# Designing an antibody against a bacterial cupin domain-containing protein

Target sequence: MQFLDLEKKGISRYLLDADVEGEPLRVHISEVDAGQRSHPPHKHGGFEAFYMIEGEGTLEIDGERHPLRANEAVVFDPHKLHGLINTSQAPMRYMVIIRPEEDDA

Starting antibody Fv, numbered sequentially along each chain: VH: EVQLVQSGAEVKKPGSSVKVSCKASGYNFIKFAIHWVRQAPGQGLEWIGEILPDRNVINYNQKFKDRATLTVDKSTSTAYMELSSLRSEDTAVYYCARLAFFAESEFQTAIWGQGTLVTVSS VL: DIQMTQSPSSVSASVGDRVTITCKASQGVSDELAWYQQKPGKSPKLLIYAANNLASGVPSRFSDSGSGTDFTLTISSLQPEDFATYFCQQYYYLRYTFGGGTKVEIK

Predicted structure:
């Protein structure tokens, strides 16, 4: 059994089974100060999940706002325009998991 | 159609409080923030804060955080803004609104209440 | 909080004139900028959102150009119903902010 040690934003140790071809999941952790976003709202292919590790924020999607607090998760269609904003008074830390589109390199 | 209907004008003495209501209809009240904005006579718009009824997510302009209280009653689709320790400079028209926000064109809606004049005088 | 600096504060113009109003953000707001029109004694009305999209029912004489920090609202041929005060508003950052307003008056 062989694991590869990879560097992923916000993850102290990320192990990939060497038998796994490519990158079937993209995973990172972001930390964002109160009232901020990590990036402008956007769209992309595949599927996406957020897991709120610490703090709270709000998913903006399809013209709606969906609060996400610590230990809550959301899976959504990222082809829709979406963004996550820290709607609290303290930093938030959350995991991003993306399954890329099959024909998207 | 989306509507925001506010309570009537108020005359208040300095040091008192005022509570303005905003009845929403025509949309999913729970999933959209209600913003509160005021406009002093002859002046511009000043954002007071917002409340998302879903889980009561509230954000204040720092200027008002010690005096303003935003609440909702989900059963009546009504938002409230209470401002305490009133002063003469709080004389303004107070609006509740759904403001322009991050959304695709088909979801974009900005609707303002008719405004509530609050006059603070001795 | 970011500041929205709007200029000019007022403009005197005649029907048929081209009017331009600028709005400058103290930090980049991407395209998350809206323009409102407010007539005396009335609530504001959305004109433009996402920097260059006309709201429903808004005449094509209204337009915006710009992105990031510098935005310009243009009225290509001023009509009598366009005499009003105009406000920009950013909605990129959590605590929304408004420009100081521009009053468009009849000359």
């Amino acid at each position: 059994m062989q694991f590869l040690d990879l560097e992923k934003k916000g993850i102290s140790r990320y192990l990939l089974d060497a038998d796994v071809e490519g990158e079937p999941l993209r995973v990172h952790i972001s930390e964002v100060d109160a009232g901020q976003r990590s990036h402008p709202p956007h769209k992309h292919g595949g599927f996406e999940a957020f897991y709120m590790i610490e703090g709270e924020g709000t998913l903006e999607i399809d013209g709606e706002r969906h609060p996400l607090r610590a230990n809550e998760a959301v899976v959504f269609d990222p082809h829709k325009l979406h963004g996550l904003i820290n709607t609290s008074q303290a930093p938030m830390r959350y995991m991003v998991i993306i399954r890329p589109e099959e024909d998207d390199a | 159609e989306v509507q925001l209907v506010q309570s009537g004008a108020e005359v208040k003495k300095p040091g008192s409080s005022v509570k303005v209501s905003c009845k929403a209809s025509g949309y999913n009240f729970i999933k959209f923030a209600i913003h509160w904005v005021r406009q002093a006579p002859g002046q511009g718009l000043e954002w007071i804060g917002e409340i998302l009824p879903d889980r009561n997510v509230i954000n204040y302009n720092q200027k008002f955080k010690d005096r303003a209280t935003l609440t909702v009653d989900k059963s009546t689709s009504t938002a409230y803004m209470e401002l305490s320790s009133l002063r003469s400079e709080d004389t303004a028209v107070y609006y509740c609104a759904r403001l322009a926000f991050f959304a695709e064109s088909e979801f974009q809606t900005a609707i303002w209440g008719q405004g509530t004049l609050v006059t603070v005088s001795s | 909080d970011i500041q929205m600096t709007q200029s000019p504060s007022s403009v005197s113009a005649s029907v048929g004139d081209r009017v331009t109003i600028t709005c400058k953000a103290s930090q980049g707001v991407s395209d998350e900028l809206a323009w409102y029109q407010q007539k005396p004694g009335k609530s504001p009305k959305l004109l433009i959102y996402a920097a260059n999209n006309l709201a429903s029912g808004v005449p094509s004489r209204f337009s915006d150009s710009g992105s990031g920090t510098d935005f310009t609202l243009t009225i290509s041929s001023l009509q009598p119903e366009d005499f009003a005060t105009y406000f920009c508003q950013q909605y990129y950052y959590l605590r929304y902010t408004f420009g100081g307003g521009t009053k468009v008056e009849i000359k």

Every structure and effect described here is computed, not measured.

## The heavy- and light-chain loops

What does heavy-chain Phe32His + light-chain Tyr92Phe do? Phe32 rests against target Gly63 and Glu64, and Tyr92 against target Arg37 and Pro40.

Prediction: This mutant far outperforms the start in silico, and both swaps carry forward. His32 hydrogen-bonds to the target's Gly63 backbone, while Phe92 preserves the old contacts. Heavy-chain Asn59 and light-chain Arg95 gain hydrogen bonds to target Gln89. These polar links plausibly help, though neither swap is tested alone.

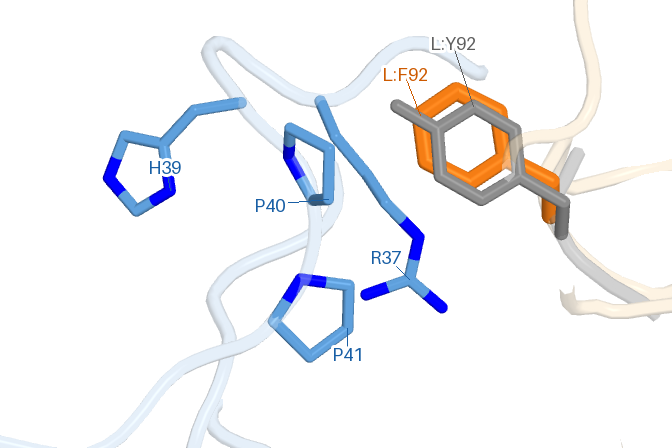
Light-chain Tyr92Phe near target Arg37 and Pro40, with the old side chain gray, the new orange and the target blue. Here and below, any dashes link polar atoms that lie close in one sampled model; the text goes by what most predictions agree on, which may be fewer bonds.

How about heavy-chain Asp54Gly + Phe102Pro? Asp54 touches target Pro67, while Phe102 sits among target Pro41, Glu60, Leu81 and His82.

Prediction: Affinity is expected to fall sharply. No reliable bound arrangement emerges, perhaps because proline cannot replace a broad aromatic ring.

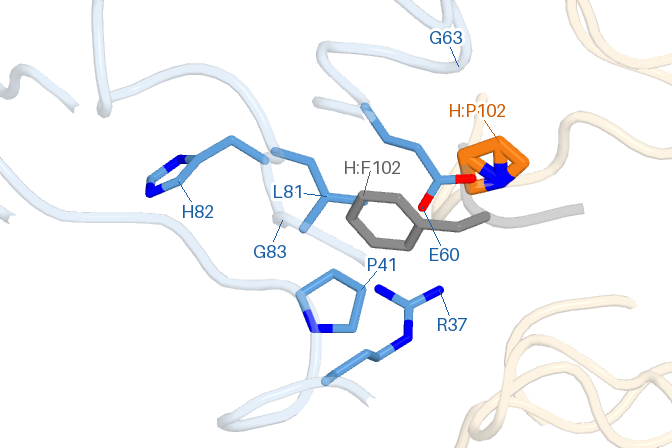
Heavy-chain Phe102Pro beside target Pro41, Glu60 and Leu81.

What follows from heavy-chain Arg55Phe + light-chain Arg95Asn? Arg55 contacts target Pro67 and Arg69 and forms a salt bridge with target Glu72. Arg95 hydrogen-bonds to target Gln89.

Prediction: The mutant greatly underperforms the best design so far in silico. Its placement is uncertain, but phenylalanine cannot form that salt bridge, a likely cost.

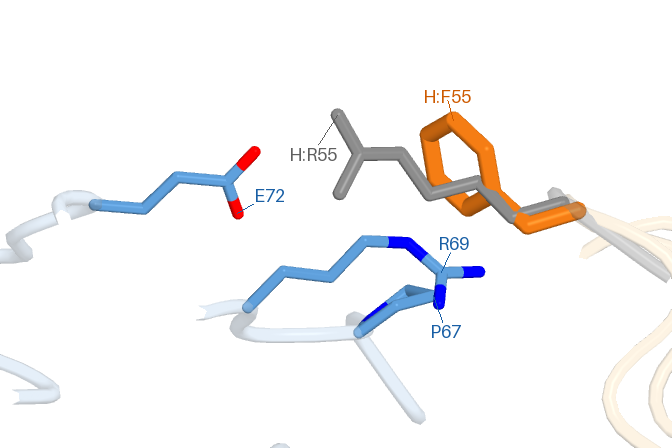
Heavy-chain Arg55Phe with target Pro67, Arg69 and Glu72.

And heavy-chain Asp54Ser + Phe102Val? These swaps revisit the contacts with target Pro67 and the patch around target Leu81.

Prediction: Expected affinity again drops steeply, without a dependable complex. Valine lacks proline's backbone restriction, so the shared problem may be losing the ring, the aspartate or both.

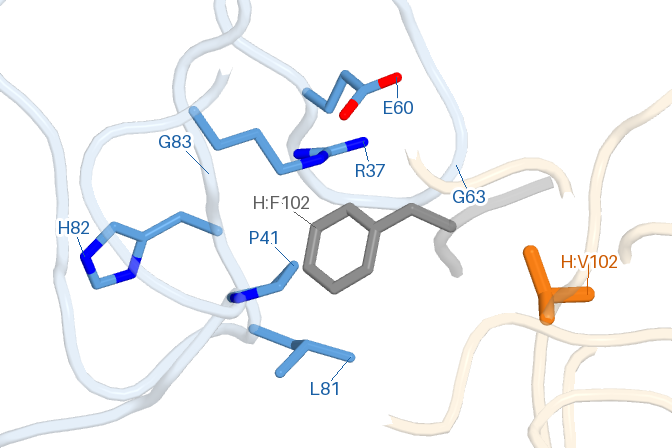
Heavy-chain Phe102Val overlaid on the earlier complex, near target Pro41 and Leu81.

What happens with heavy-chain Lys31Tyr + Glu104Tyr + light-chain Tyr93Arg + Arg95Tyr? Lys31 lies along target Glu64 to His66, and Glu104 pairs with target Lys43. Tyr93 and Arg95 meet target Gln36 and Gln89, respectively.

Prediction: The combination underperforms badly in silico and cannot be placed reliably. Losing the charge pair with target Lys43 is one possible cause.

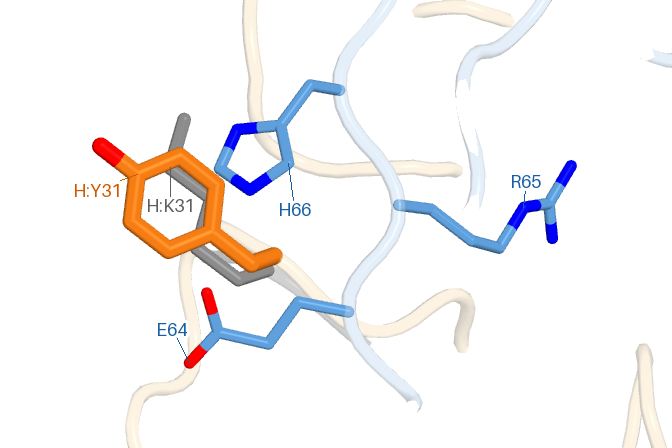
Heavy-chain Lys31Tyr alongside target Glu64, Arg65 and His66.

How does heavy-chain Leu52Phe + Asn59Asp + Ala103Phe + light-chain Phe92Asn fare? Leu52 leans on target Arg65 and Pro67, and Asn59 hydrogen-bonds to target Thr87 and Gln89. Ala103 grazes target Gly63 and Leu81, while Phe92 covers target Arg37 and Pro40.

Prediction: These swaps are expected to reduce affinity greatly. The geometry is unresolved, so crowding by the new rings is only a guess.

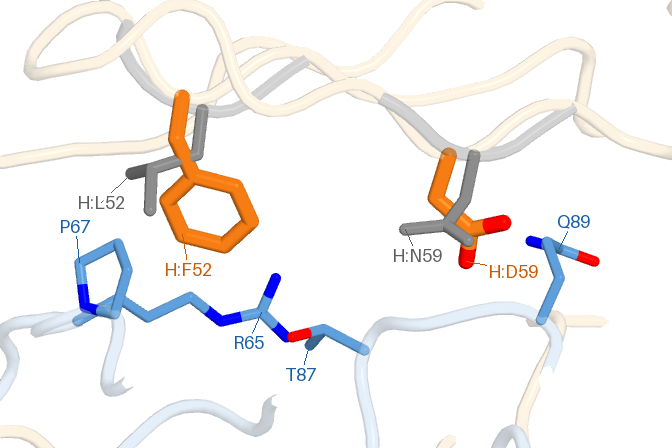
Heavy-chain Leu52Phe + Asn59Asp overlaid on the earlier complex, with target Arg65, Pro67, Thr87 and Gln89.

## Around the target's Glu64–Glu72 stretch and Lys43

What about heavy-chain Lys31Asn + light-chain Glu32Val? Lys31 touches target Glu64 and His66 and pairs backbones with target Arg65. Glu32 only brushes target Pro41.

Prediction: The mutant outperforms in silico, becoming the best design so far. Asn31 retains the old contacts and adds hydrogen bonds to target His66 and the Arg65 backbone, while Val32 finds no steady partner. A short amide may suit this strand, outweighing losses elsewhere, including light-chain Arg95's bond to target Gln89. Either swap could contribute.

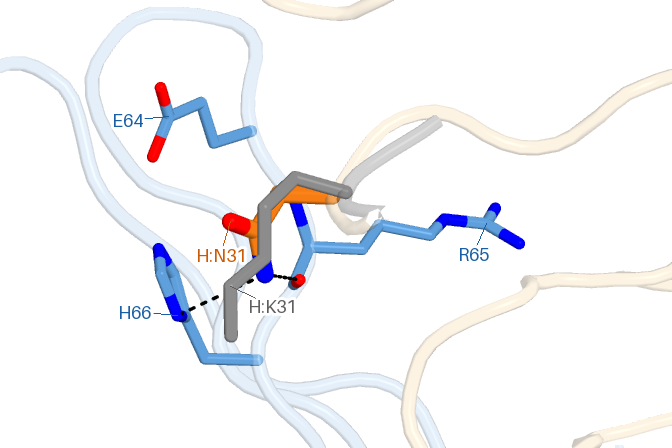
Heavy-chain Lys31Asn with target Glu64, Arg65 and His66.

What comes of heavy-chain Glu104Asp + light-chain Phe92Tyr? Glu104 bridges to target Lys43, and Phe92 lies against target Arg37 and Pro40.

Prediction: Expected affinity is essentially unchanged, and the pair is not adopted. The contacts persist, suggesting that a shorter acid and an extra hydroxyl are tolerated.

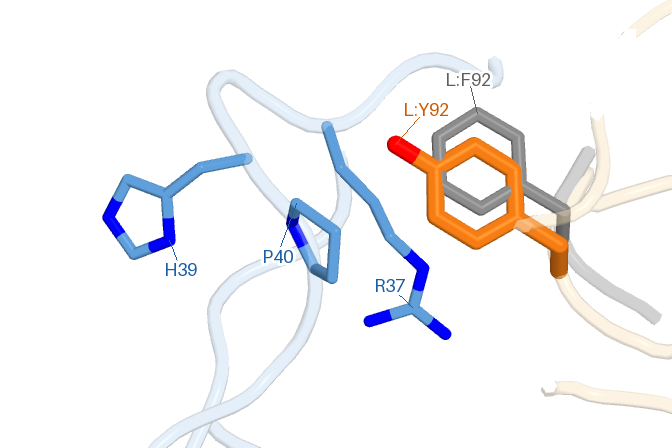
Light-chain Phe92Tyr beside target Arg37, His39 and Pro40.

Where does heavy-chain Leu52Glu + Arg55Asp + Val57Leu + light-chain Ser30Trp lead? The original heavy-chain residues gather around target Pro67, with Arg55 reaching target Glu72. Ser30 skims target Pro40.

Prediction: It underperforms by a wide margin in silico, yielding no trustworthy arrangement. Acids probably cover proline poorly, and Asp55 could repel target Glu72.

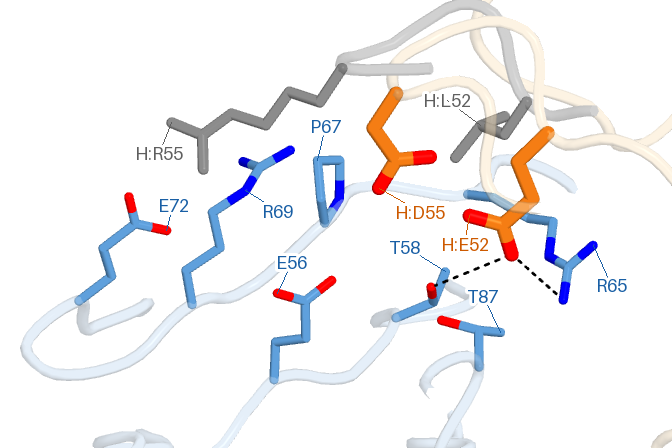
Heavy-chain Arg55Asp + Leu52Glu near target Arg65, Pro67 and Glu72.

What does heavy-chain Arg55Gly + Glu104Asp change? The old side chains form salt bridges with target Glu72 and Lys43, respectively.

Prediction: The pair is expected to reduce affinity. Gly55 keeps a backbone hydrogen bond to target Arg69 but loses arginine's packing and salt bridge. Asp104 holds its bridge, though near the like-charged target Asp62. Since aspartate is tolerated in the earlier pairing, the missing arginine is the likelier cause.

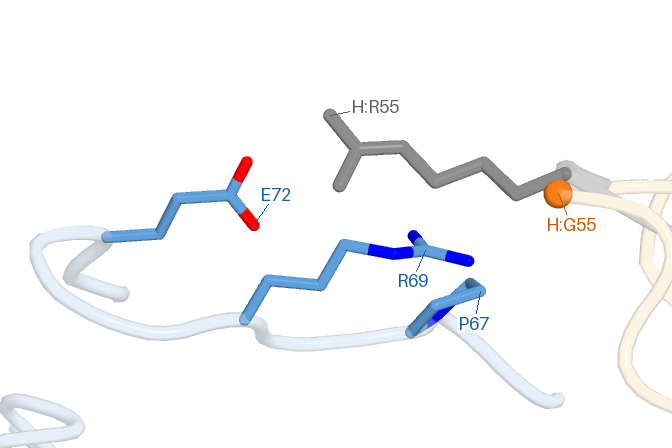
Heavy-chain Arg55Gly with target Pro67, Arg69 and Glu72.

## The target's Asp62–Arg65 segment and its surroundings

How about heavy-chain Ala33Thr + Ala100Ser + Glu104Asp + light-chain Phe92Tyr? Ala33 scarcely reaches target Arg65, and Ala100 has no stable target contact. Glu104 meets target Lys43, and Phe92 meets target Arg37 and Pro40.

Prediction: This combination is expected to enhance affinity, and all four swaps carry forward. Thr33 hydrogen-bonds to target Arg65, Ser100 touches target Gly63, and heavy-chain Phe102 pairs backbones with that glycine. Some contacts disappear, including light-chain Tyr96's bond to target Arg65. Because the other two swaps are neutral together, the gain probably involves Thr33, Ser100 or both.

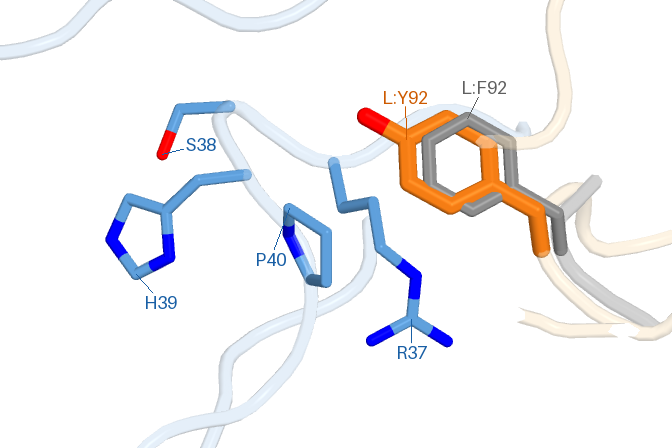
Light-chain Phe92Tyr with target Arg37, Ser38, His39 and Pro40.

What is the effect of heavy-chain Asn31Gln + Leu52Glu? Asn31 hydrogen-bonds to target Arg65 and His66, while Leu52 rests on target Arg65 and Pro67.

Prediction: Computed affinity falls far below that of the best design so far, with no convincing complex. Although glutamate could attract target Arg65, nonpolar packing may matter more here. The longer glutamine might also misalign the hydrogen bonds.

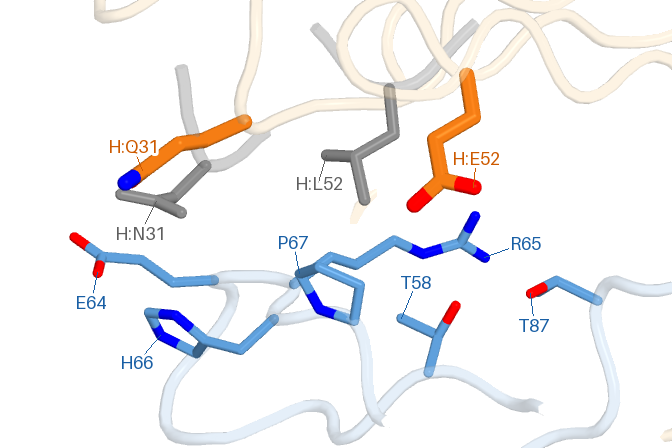
Heavy-chain Asn31Gln + Leu52Glu beside target Arg65, His66 and Pro67.

And heavy-chain Leu52Lys + light-chain Tyr92Arg? Leu52 covers target Arg65 and Pro67, and Tyr92 contacts target Arg37 and Pro40.

Prediction: In silico, the mutant underperforms severely. Its contacts are uncertain, but each swap could put positive charge beside a target arginine.

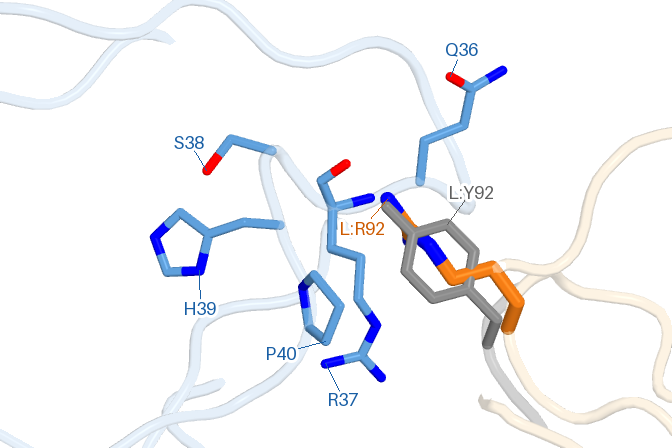
Light-chain Tyr92Arg overlaid on the earlier complex, near target Arg37 and Pro40.

What does heavy-chain Ala103Ser + light-chain Tyr96Leu do? Ala103 now touches target Asp62, while Tyr96 only grazes target Arg65.

Prediction: It outperforms the best design so far in silico and replaces it. Ser103 and the backbone of heavy-chain Asp104 gain hydrogen bonds to target Asp62, while Leu96 makes no lasting target contact. A small hydroxyl plausibly suits that carboxylate, though the swaps are not separated.

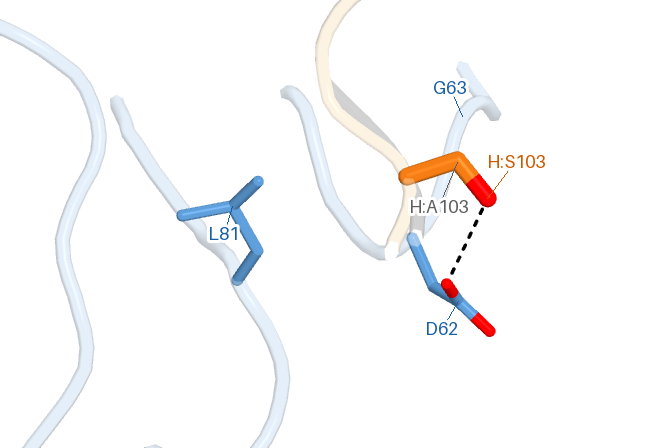
Heavy-chain Ala103Ser with target Asp62, Gly63 and Leu81.

How does heavy-chain Glu50Gln + Asp104Ile compare? These acids pair with target Arg65 and Lys43, respectively.

Prediction: A large reduction in affinity is expected. Both salt bridges give way to glancing contacts, and heavy-chain Asn31 and Asn59 lose hydrogen bonds. The charge pairs may therefore help position neighboring loops.

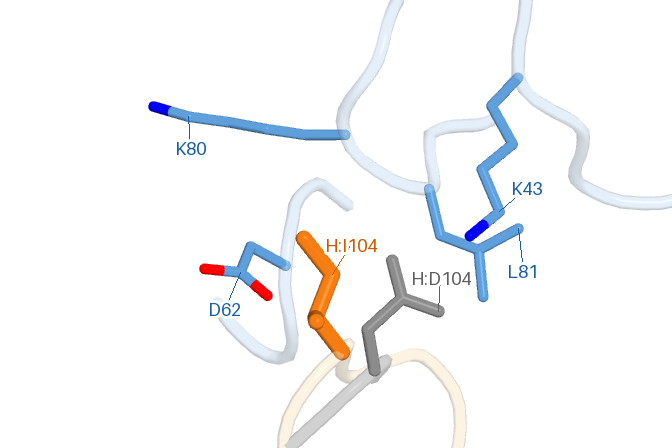
Heavy-chain Asp104Ile near target Lys43, Asp62 and Leu81.

What happens with heavy-chain Asn31Trp + Arg55Ala? Asn31 hydrogen-bonds to target Arg65 and His66, and Arg55 spans target Pro67, Arg69 and Glu72.

Prediction: The mutant underperforms heavily in silico. Trp31 retains packing and backbone pairing but lacks the amide's hydrogen bonds. Ala55 touches only target Pro67, which heavy-chain Asp54 no longer reaches. Lost polar contacts at both sites probably contribute.

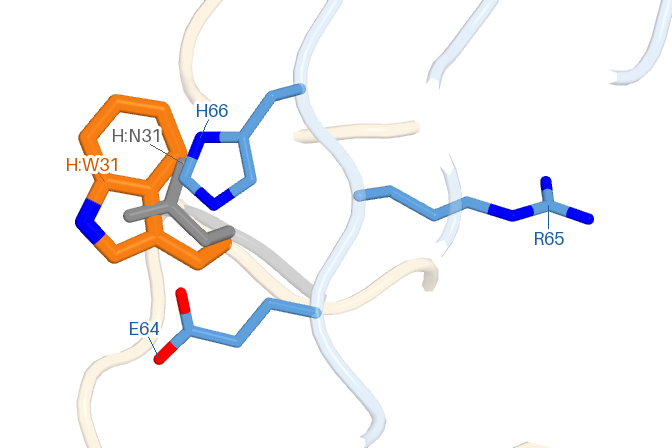
Heavy-chain Asn31Trp beside target Glu64, Arg65 and His66.

## The whole interface

The overall best design carries heavy-chain Lys31Asn + Phe32His + Ala33Thr + Ala100Ser + Ala103Ser + Glu104Asp and light-chain Glu32Val + Tyr96Leu, with light-chain Tyr92 restored. It far outperforms the start in silico, and its interface is confidently predicted.

Its sequence: VH: EVQLVQSGAEVKKPGSSVKVSCKASGYNFINHTIHWVRQAPGQGLEWIGEILPDRNVINYNQKFKDRATLTVDKSTSTAYMELSSLRSEDTAVYYCARLSFFSDSEFQTAIWGQGTLVTVSS VL: DIQMTQSPSSVSASVGDRVTITCKASQGVSDVLAWYQQKPGKSPKLLIYAANNLASGVPSRFSDSGSGTDFTLTISSLQPEDFATYFCQQYYYLRLTFGGGTKVEIK

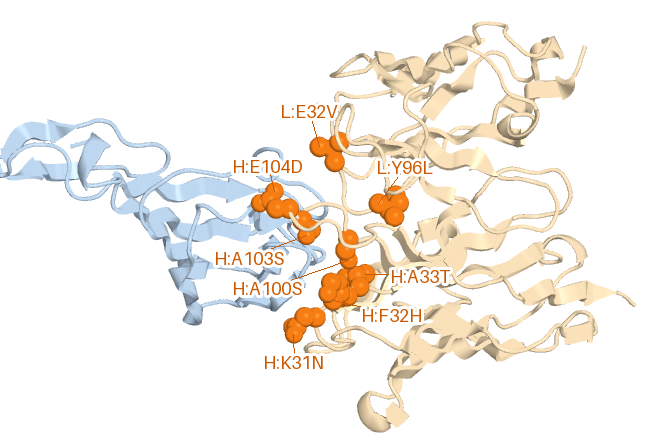
The final complex, with the target pale blue, the antibody pale orange and side chains that differ from the start as orange spheres.

The predictions favor compact polar side chains along target Asp62 to His66, supplied by heavy-chain Asn31, His32, Thr33, Ser100 and Ser103. They also favor complementary charges: heavy-chain Glu50 opposite target Arg65, heavy-chain Arg55 opposite target Glu72, and either acid at heavy-chain 104 opposite target Lys43.

For packing, they favor keeping heavy-chain Leu52 against target Pro67, heavy-chain Phe102 against target Pro41 and Leu81, and tyrosine or phenylalanine at light-chain 92 against target Arg37 and Pro40.

They disfavor removing those rings or salt bridges, putting charge at heavy-chain 52, and placing bulky aromatics at heavy-chain 31. Because every mutant combines swaps, these preferences for individual positions remain inferences.